The target was a bacterial gamma-butyrobetaine hydroxylase-like N-terminal domain-containing protein.

Target sequence: MATPRPTEITLHQQSRRLDIAFDDGQRFELPCEYLRVFSPSAEVRGHGPGQEVLQTGQRNVEISAIEPVGVYAVKLVFSDGHDTGLYSWDYLYDLGARQVSNWKSYLARLDQAGASRDVASPSPPKGKGGCSA

Starting nanobody (VHH) sequence, numbered sequentially: EVQLVESGGGLVQPGGSLRLSCAASGFPFRLLLLAWYRQAPGKGRELVAGITSSGSTKYADSVKGRFTISRDNAKNTLYLQMNSLRPEDTAVYYCAADLSHRGKPFGDLDYWGQGTLVTVSS

Predicted structure:
Amino acid sequence: MATPRPTEITLHQQSRRLDIAFDDGQRFELPCEYLRVFSPSAEVRGHGPGQEVLQTGQRNVEISAIEPVGVYAVKLVFSDGHDTGLYSWDYLYDLGARQVSNWKSYLARLDQAGASRDVASPSPPKGKGGCSA
Amino acid sequence: EVQLVESGGGLVQPGGSLRLSCAASGFPFRLLLLAWYRQAPGKGRELVAGITSSGSTKYADSVKGRFTISRDNAKNTLYLQMNSLRPEDTAVYYCAADLSHRGKPFGDLDYWGQGTLVTVSS
């Protein structure tokens, strides 16, 4: 069976949350921060597995627009200017279904990097092995 | 791309009734926040009525009790039933749609139809 189709999308600006319901009866409450730090854009995913770029300082990010893209996806436009992620229904469903484990993994990554949800950390430039900047 | 096409406008006598329709395509209809706006000559556009994807409605004070917004997700169509029409209801009526609520559910909608003229006159 194909991925369930969405039946409702509601943006809650005050609580910074995107709620989405699917025709299989599942309902997900997806914080804007969660959607931002797991954006499917190349900026976040990098150039392949293991090259994901840790997102920081996004606790208060908001979604400023939700734009239709074809019939199978939306683009989420974030208050920090990030607008390059196309969220398919498949991906939104996966994010909802794996929300708890994904969030735990993200927090562990922040802790290991000494990074914060509250303060943006610049990504270090690729070492010049190097390079020096 | 979301496309919206209005129909049902025309000339009607004061006290009469008219039903406007808006056919939508290009995106799953049930996900859309939908609204009717109107623009009288020399005035800006104003919200007449809106309906969310869950079916919650909002009406301008000037039309409460006279107009009813509804949606038919099976037919991908938005309706506005207008009863007890008055000359001040004369305007071009626009169907509008969006996905985002942006804290004001019916402000700054991105997708618009071409409009249908409603004239209330003897």
């Amino acid at each position: 069976m194909a991925t369930p189709r969405p039946t409702e999308i509601t943006l809650h600006q005050q609580s910074r949350r995107l709620d989405i319901a699917f025709d299989d009866g599942q309902r997900f409450e997806l914080p804007c921060e969660y959607l931002r730090v797991f954006s499917p854009s190349a900026e976040v995913r990098g150039h392949g597995p293991g090259q994901e770029v840790l997102q920081t300082g996004q606790r208060n990010v908001e979604i400023s627009a939700i734009e239709p893209v074809g019939v199978y996806a939306v683009k989420l436009v974030f208050s920090d200017g990030h607008d390059t992620g196309l969220y398919s229904w498949d991906y939104l469903y996966d994010l909802g279904a794996r929300q708890v484990s994904n969030w735990k993994s993200y927090l562990a990554r922040l802790d290991q990097a000494g990074a914060s949800r509250d303060v943006a950390s610049p990504s270090p430039p690729k070492g010049k092995g190097g390079c020096s900047a | 791309e979301v496309q919206l096409v209005e129909s049902g406008g025309g000339l009607v006598q004061p006290g009469g009734s008219l039903r406007l329709s808006c056919a939508a395509s290009g995106f799953p209809f049930r996900l859309l926040l939908l609204a009717w706006y109107r623009q009288a000559p020399g005035k800006g556009r104003e919200l007449v009525a809106g309906i969310t994807s869950s079916g919650s409605t909002k009406y301008a004070d000037s039309v409460k009790g006279r107009f009813t917004i509804s949606r038919d997700n099976a037919k991908n169509t938005l309706y506005l039933q207008m009863n007890s029409l008055r000359p001040e209801d004369t305007a071009v009526y626009y169907c509008a749609a969006d996905l985002s609520h942006r804290g004001k559910p019916f402000g700054d909608l991105d997708y618009w139809g071409q409009g249908t003229l409603v004239t209330v006159s003897s």

All structures and outcomes described here were computed predictions, untested by experiment.

The first step changed G to Y at position 103, in the binder's CDR3. Taken alone, this edit was predicted to give weaker binding than the starting design, which remained the baseline. Neither sequence could be placed reliably on the target, so no contacts explained the difference.

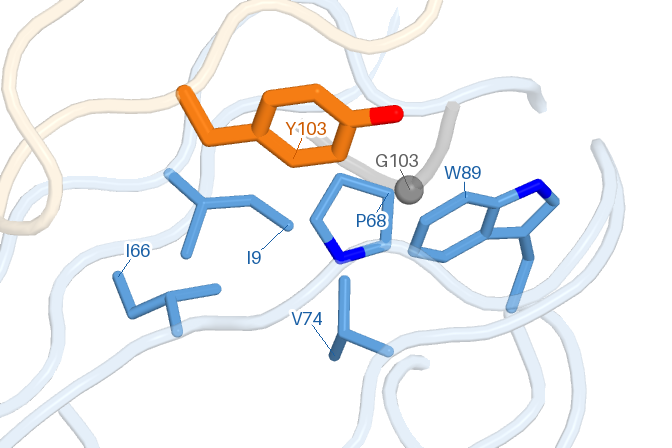
G to Y at binder position 103 near target I9, I66, P68, V74 and W89, with the old binder laid onto the new pose (old side chain gray, new orange, target residues blue). Only one of the repeated predictions is pictured each time, with dashes for its possible hydrogen bonds; the discussion ignores those that don't recur across predictions.

Following the second step, R to S at position 30 in CDR1, the binder was expected to bind less tightly. A long, positively charged side chain gave way to a small polar one, but the binding mode stayed uncertain and offered no structural explanation. The edit was dropped.

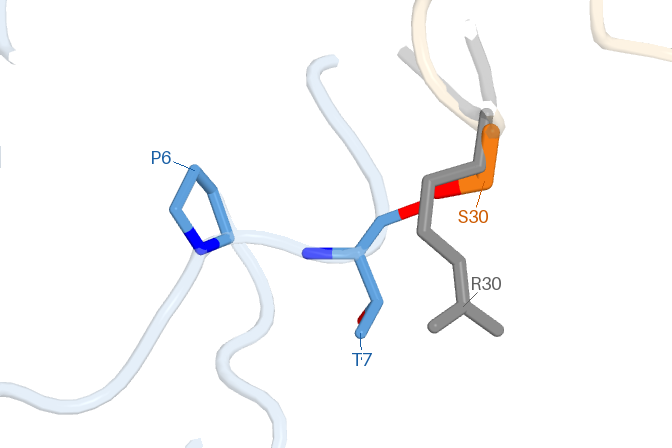
R to S at binder position 30, beside target P6 and T7.

The third step combined R to I at position 30 with three CDR3 edits: L to I at position 99, H to R at position 101 and R to V at position 102. The set was predicted to be highly beneficial for binding and became the baseline.

A defined interface now appeared. Binder I99 lay against target I9 and I66, while binder V102 formed a backbone-to-backbone hydrogen bond with target L11 and rested against target H12. Binder I30 only grazed target P6 and T7, as binder R101 did target T10 and L11. Isoleucine and valine are β-branched and favor an extended backbone, which may have helped CDR3 align with the target strand, although no single edit could be credited.

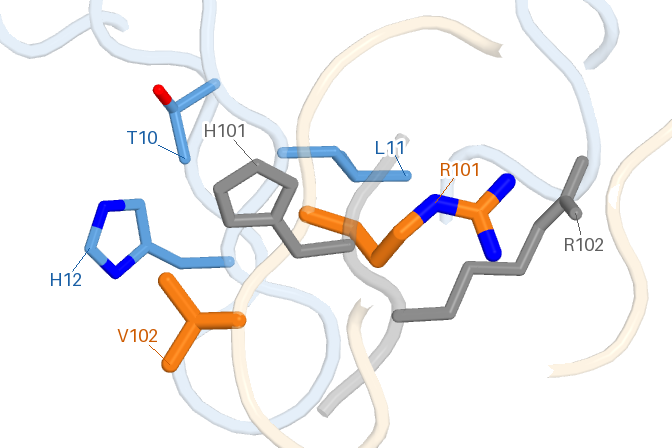
R to V at binder position 102 and H to R at position 101 near target T10, L11 and H12, with the old binder laid onto the new pose.

When R to H at position 101 was introduced in the fourth step, the computed verdict was impaired binding. Histidine settled against target L11, whereas arginine had only brushed target T10 and L11. The closer contact did not account for the loss, but the reversal showed that arginine was preferred in this setting, and it was kept.

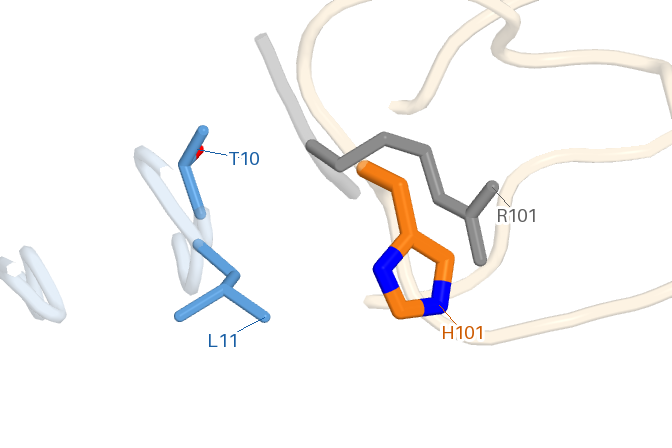
R to H at binder position 101, with target T10 and L11.

The fifth step, V to D at position 102, gave a variant predicted to bind about as tightly as the baseline. Aspartate preserved the backbone hydrogen bond to target L11 and the contact with target H12, and added hydrogen bonds to H12 and the backbone of target Q13. The cost of drawing a carboxylate out of water may have offset those additions. Valine was retained.

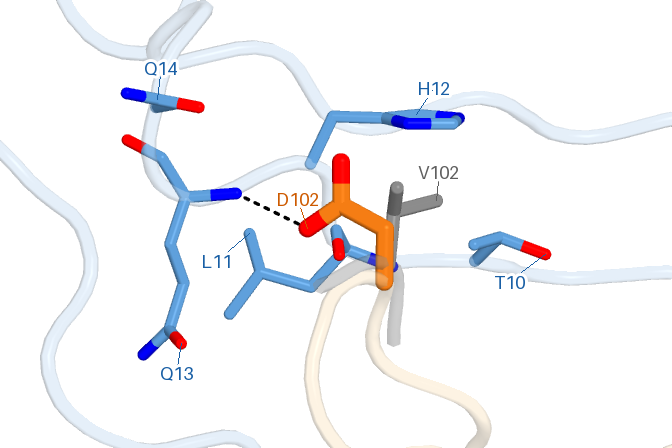
V to D at binder position 102, alongside target T10 through Q14.

The sixth step changed G to N at position 26, L to E at position 31, D to G at position 98 and S to N at position 100. After these edits, the binder was expected to bind far less tightly, and they were discarded.

The variant could no longer be placed reliably. In the baseline, binder L31 in CDR1 had nestled among target P6, T7, E8, I9 and W89, and binder S100 had met target T10 while pairing its backbone with target L11. Binder G26 and D98 had made only marginal contacts. A negative charge in the partly hydrophobic site near target E8 was a plausible cause, but was not tested alone.

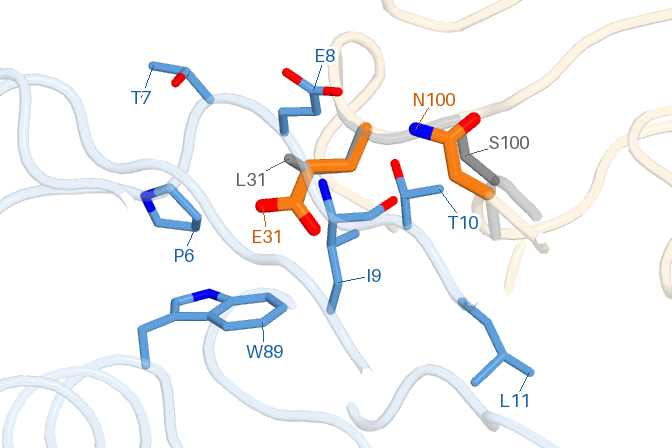
L to E at binder position 31 and S to N at position 100, laid onto the earlier pose near target P6 through L11 and W89.

In the seventh step, D to G at position 98 together with V to P at position 102 was predicted to be detrimental to binding. The binder lost its faint contact from position 98 to target I66. Binder P102 sat against target T10 and H12, but the backbone hydrogen bond to target L11 disappeared, consistent with proline's lack of an amide hydrogen. New contacts from binder P28 to target W89 and from binder I30 to target T7 apparently did not compensate. Neither edit was kept.

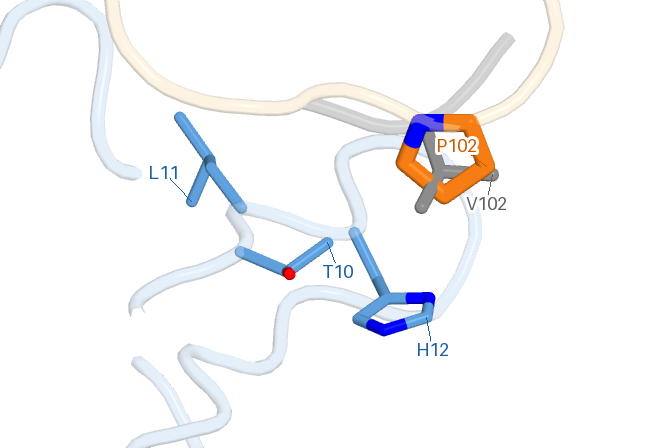
V to P at binder position 102, with target T10, L11 and H12.

The eighth step introduced I to V at position 30 and G to Y at position 103. The computed verdict was a large improvement in binding, and both edits entered the baseline.

Binder V30 skimmed target P6 and T7 much as isoleucine had. Glycine at position 103 had made no lasting contact, whereas tyrosine lay against target Q13 and formed a backbone hydrogen bond to it. That helical target residue also gained packing from binder R101 and a backbone hydrogen bond from binder V102. This network offered a plausible explanation, though the two edits were not separated. The same tyrosine had been unfavorable in the first step, suggesting that its effect depended on the surrounding sequence.

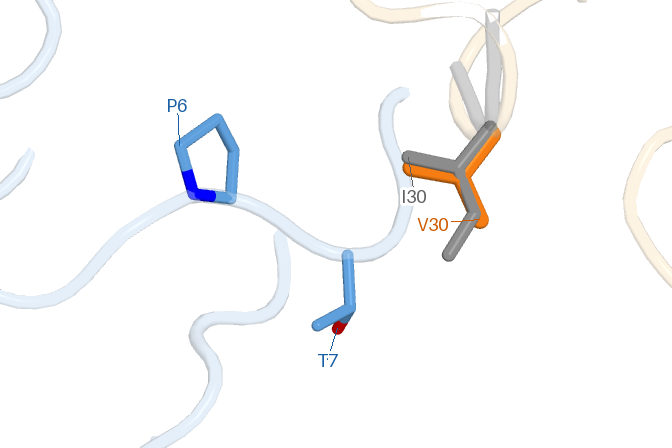
I to V at binder position 30, beside target P6 and T7.

The ninth step changed L to E at position 31, D to F at position 98, S to A at position 100 and R to Y at position 101. Taken together, these edits were predicted to weaken binding greatly, and the baseline stood. The variant had no dependable binding mode. As in the sixth step, glutamate replaced the leucine that had reached target I9 and W89, but the binder residues facing target T10 and Q13 also changed, so the cause could not be isolated.

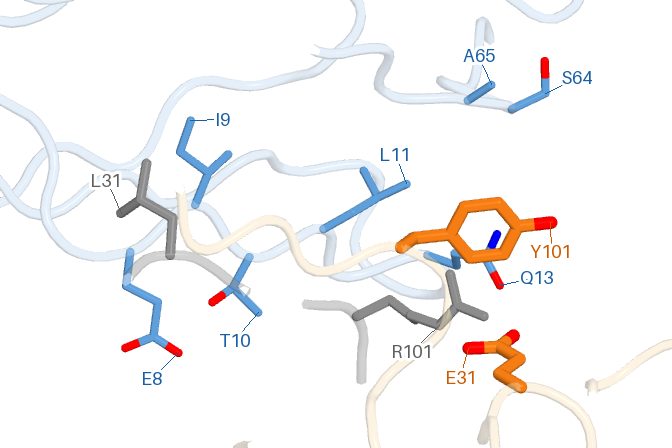
R to Y at binder position 101 and L to E at position 31, with target E8 through L11, Q13, S64 and A65.

Following the tenth step, D to S at position 110 in CDR3, the binder was expected to bind more tightly, and the edit was carried forward. Neither residue touched the target consistently, so the contacts did not explain the gain. Removing a negative charge might have altered the loop's conformation or its longer-range electrostatics.

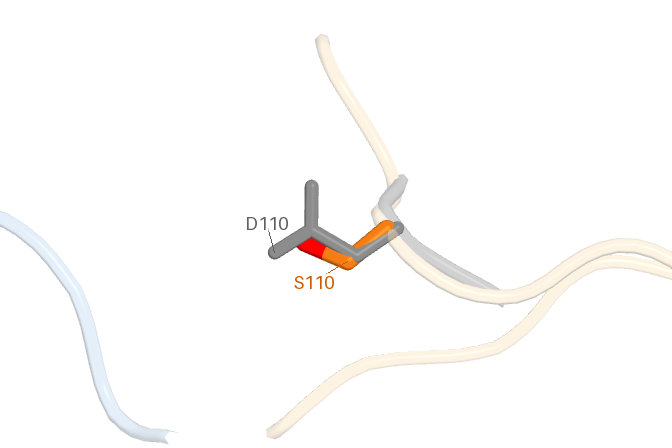
D to S at binder position 110, with no target residue close enough to be drawn.

The eleventh step comprised V to I at position 30, R to H at position 101, V to I at position 102 and Y to G at position 103. Relative to the baseline, it was predicted to be strongly detrimental to binding and was not adopted.

Binder I30 met target T7, and binder H101 contacted target L11 and hydrogen-bonded to target Q13. Binder I102 lay against target T10 and H12 and kept the backbone bond to L11. However, target Q13 lost its packing with binder positions 101 and 103 and its backbone hydrogen bonds from positions 102 and 103, which supported the inference that this network mattered.

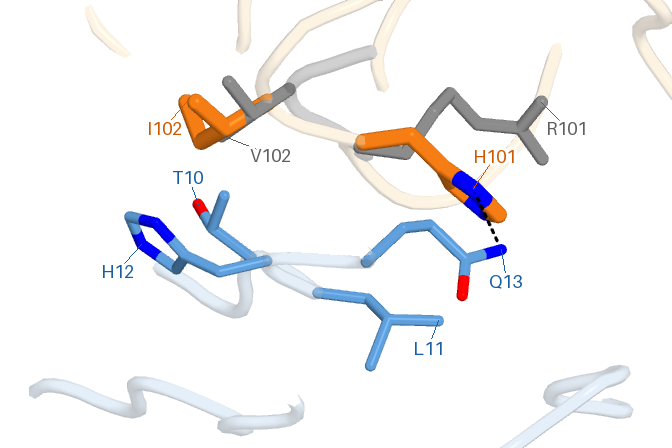
V to I at binder position 102 and R to H at position 101, alongside target T10 through Q13.

With S to I at position 100, the twelfth step, the computed verdict was a severe impairment of binding. Isoleucine retained both the contact with target T10 and the backbone hydrogen bond to target L11, so no lost contact explained the result. A bulky, nonpolar side chain may have fitted poorly where the two backbones ran close together. Serine stayed.

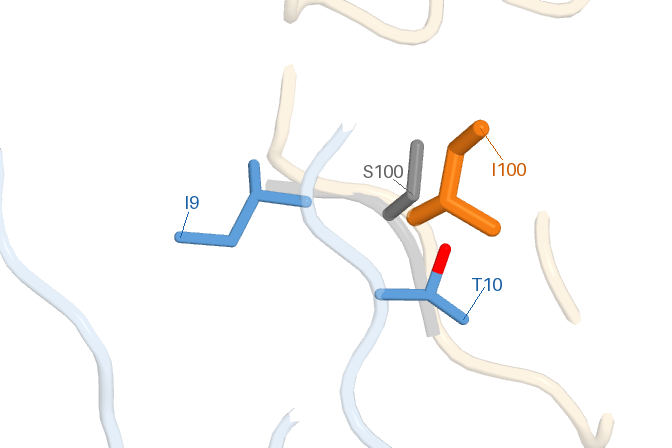
S to I at binder position 100, with target I9 and T10.

The thirteenth step changed P to A at position 28, L to H at position 31, S to N at position 100 and Y to F at position 103. This variant was predicted to bind far less tightly than the baseline and was set aside. Its placement on the target became uncertain. Every replaced residue had been in the interface, including binder P28 against target V71, so disturbing CDR1 and CDR3 together may have left neither loop anchored.

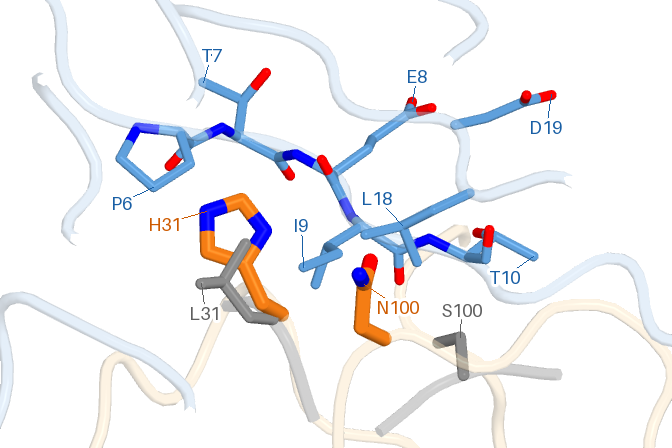
L to H at binder position 31 and S to N at position 100, laid onto the earlier pose near target P6 through T10, L18 and D19.

After I to M at position 99 in the fourteenth step, the binder was expected to bind about as tightly as before. Methionine maintained the hydrophobic contacts with target I9 and I66 and extended to target P68, while binder R101 gained contact with target L11. The cost of ordering a more flexible side chain may have cancelled any benefit. The baseline kept isoleucine.

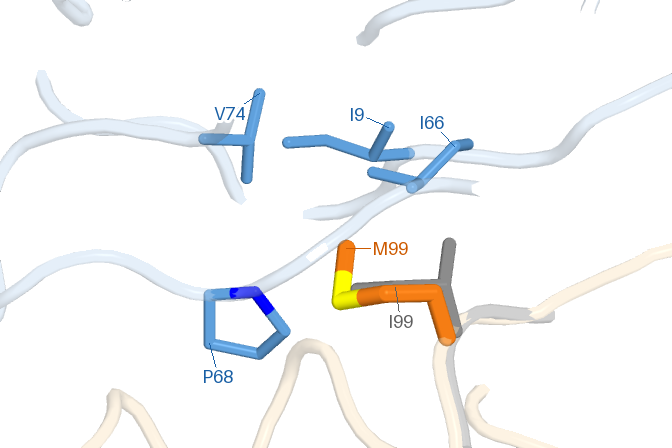
I to M at binder position 99, with target I9, I66, P68 and V74.

The fifteenth step joined G to Q at position 26, P to S at position 28, I to W at position 99 and Y to M at position 111. The combination was predicted to be very damaging to binding, and none of it was retained.

Binder W99 reached target I9, I66, P68 and V74 and hydrogen-bonded to the I66 backbone. Yet binder positions 26 and 28 disengaged from the target loop around V71, position 111 left target P68, and the unedited binder F27 lost target V74 and W89. The large indole may have displaced F27, although the edits flanking that residue could equally have moved it.

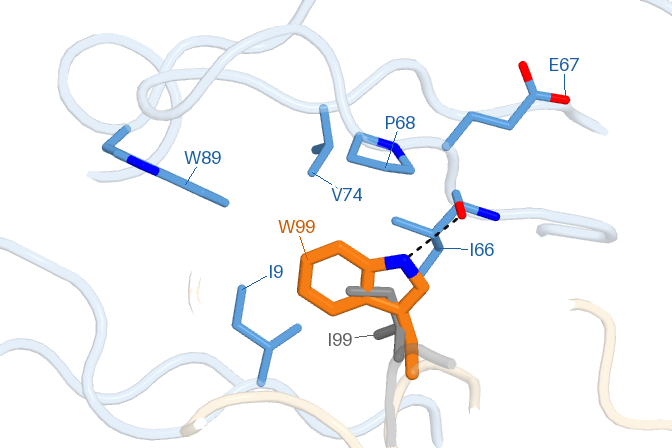
I to W at binder position 99, with target I9, I66, E67, P68, V74 and W89.

When the sixteenth step introduced S to D at position 100 and Y to P at position 111, the computed verdict was a large loss of binding, and the baseline was unchanged. No reliable complex emerged. Aspartate brought a charge to the position that had faced target T10, while proline removed the aromatic ring that had met target P68 and constrained the backbone. Either could have contributed.

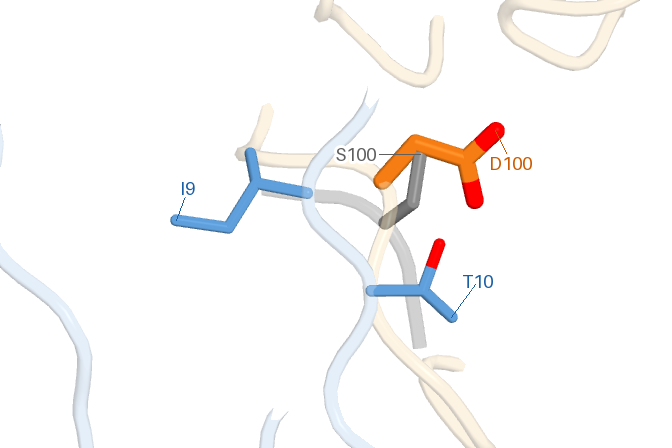
S to D at binder position 100, laid onto the earlier pose beside target I9 and T10.

The best design overall was the baseline reached in the tenth step, which differed from the start by carrying V30, I99, R101, V102, Y103 and S110. Its interface was modelled with confidence, and it was predicted to bind far better than the starting nanobody.

Final sequence: EVQLVESGGGLVQPGGSLRLSCAASGFPFVLLLLAWYRQAPGKGRELVAGITSSGSTKYADSVKGRFTISRDNAKNTLYLQMNSLRPEDTAVYYCAADISRVYKPFGDLSYWGQGTLVTVSS

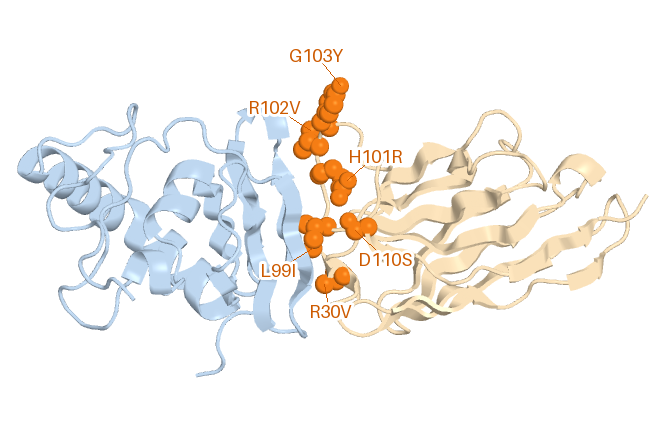
The whole final complex, with the target pale blue, the binder pale orange and the side chains that differ from the start as orange spheres.

The predictions favored a binder whose CDR3 ran along the target from T10 to Q13, with binder positions 100 and 102 hydrogen-bonded to the backbone of target L11. A small serine suited position 100, and every variant replacing it fared far worse, although only isoleucine was tested alone. Position 102 accepted valine or aspartate, while arginine at 101 and tyrosine at 103 engaged target Q13. Outside the contact surface, serine was preferred to aspartate at position 110.

Hydrophobic side chains carried the rest of the modelled interface: binder L31 against target P6 through I9 and W89, isoleucine or methionine at binder position 99 against target I9 and I66, and binder F27 against target P68, V74 and W89. Binder V2 and Y111 also met target P68, and binder P28 met target V71. The predictions argued against bulk at binder position 100 and histidine at 101. On the weaker evidence of combined edits, they also disfavored polar or charged residues at 31, tryptophan at 99, and proline at 102 or 111.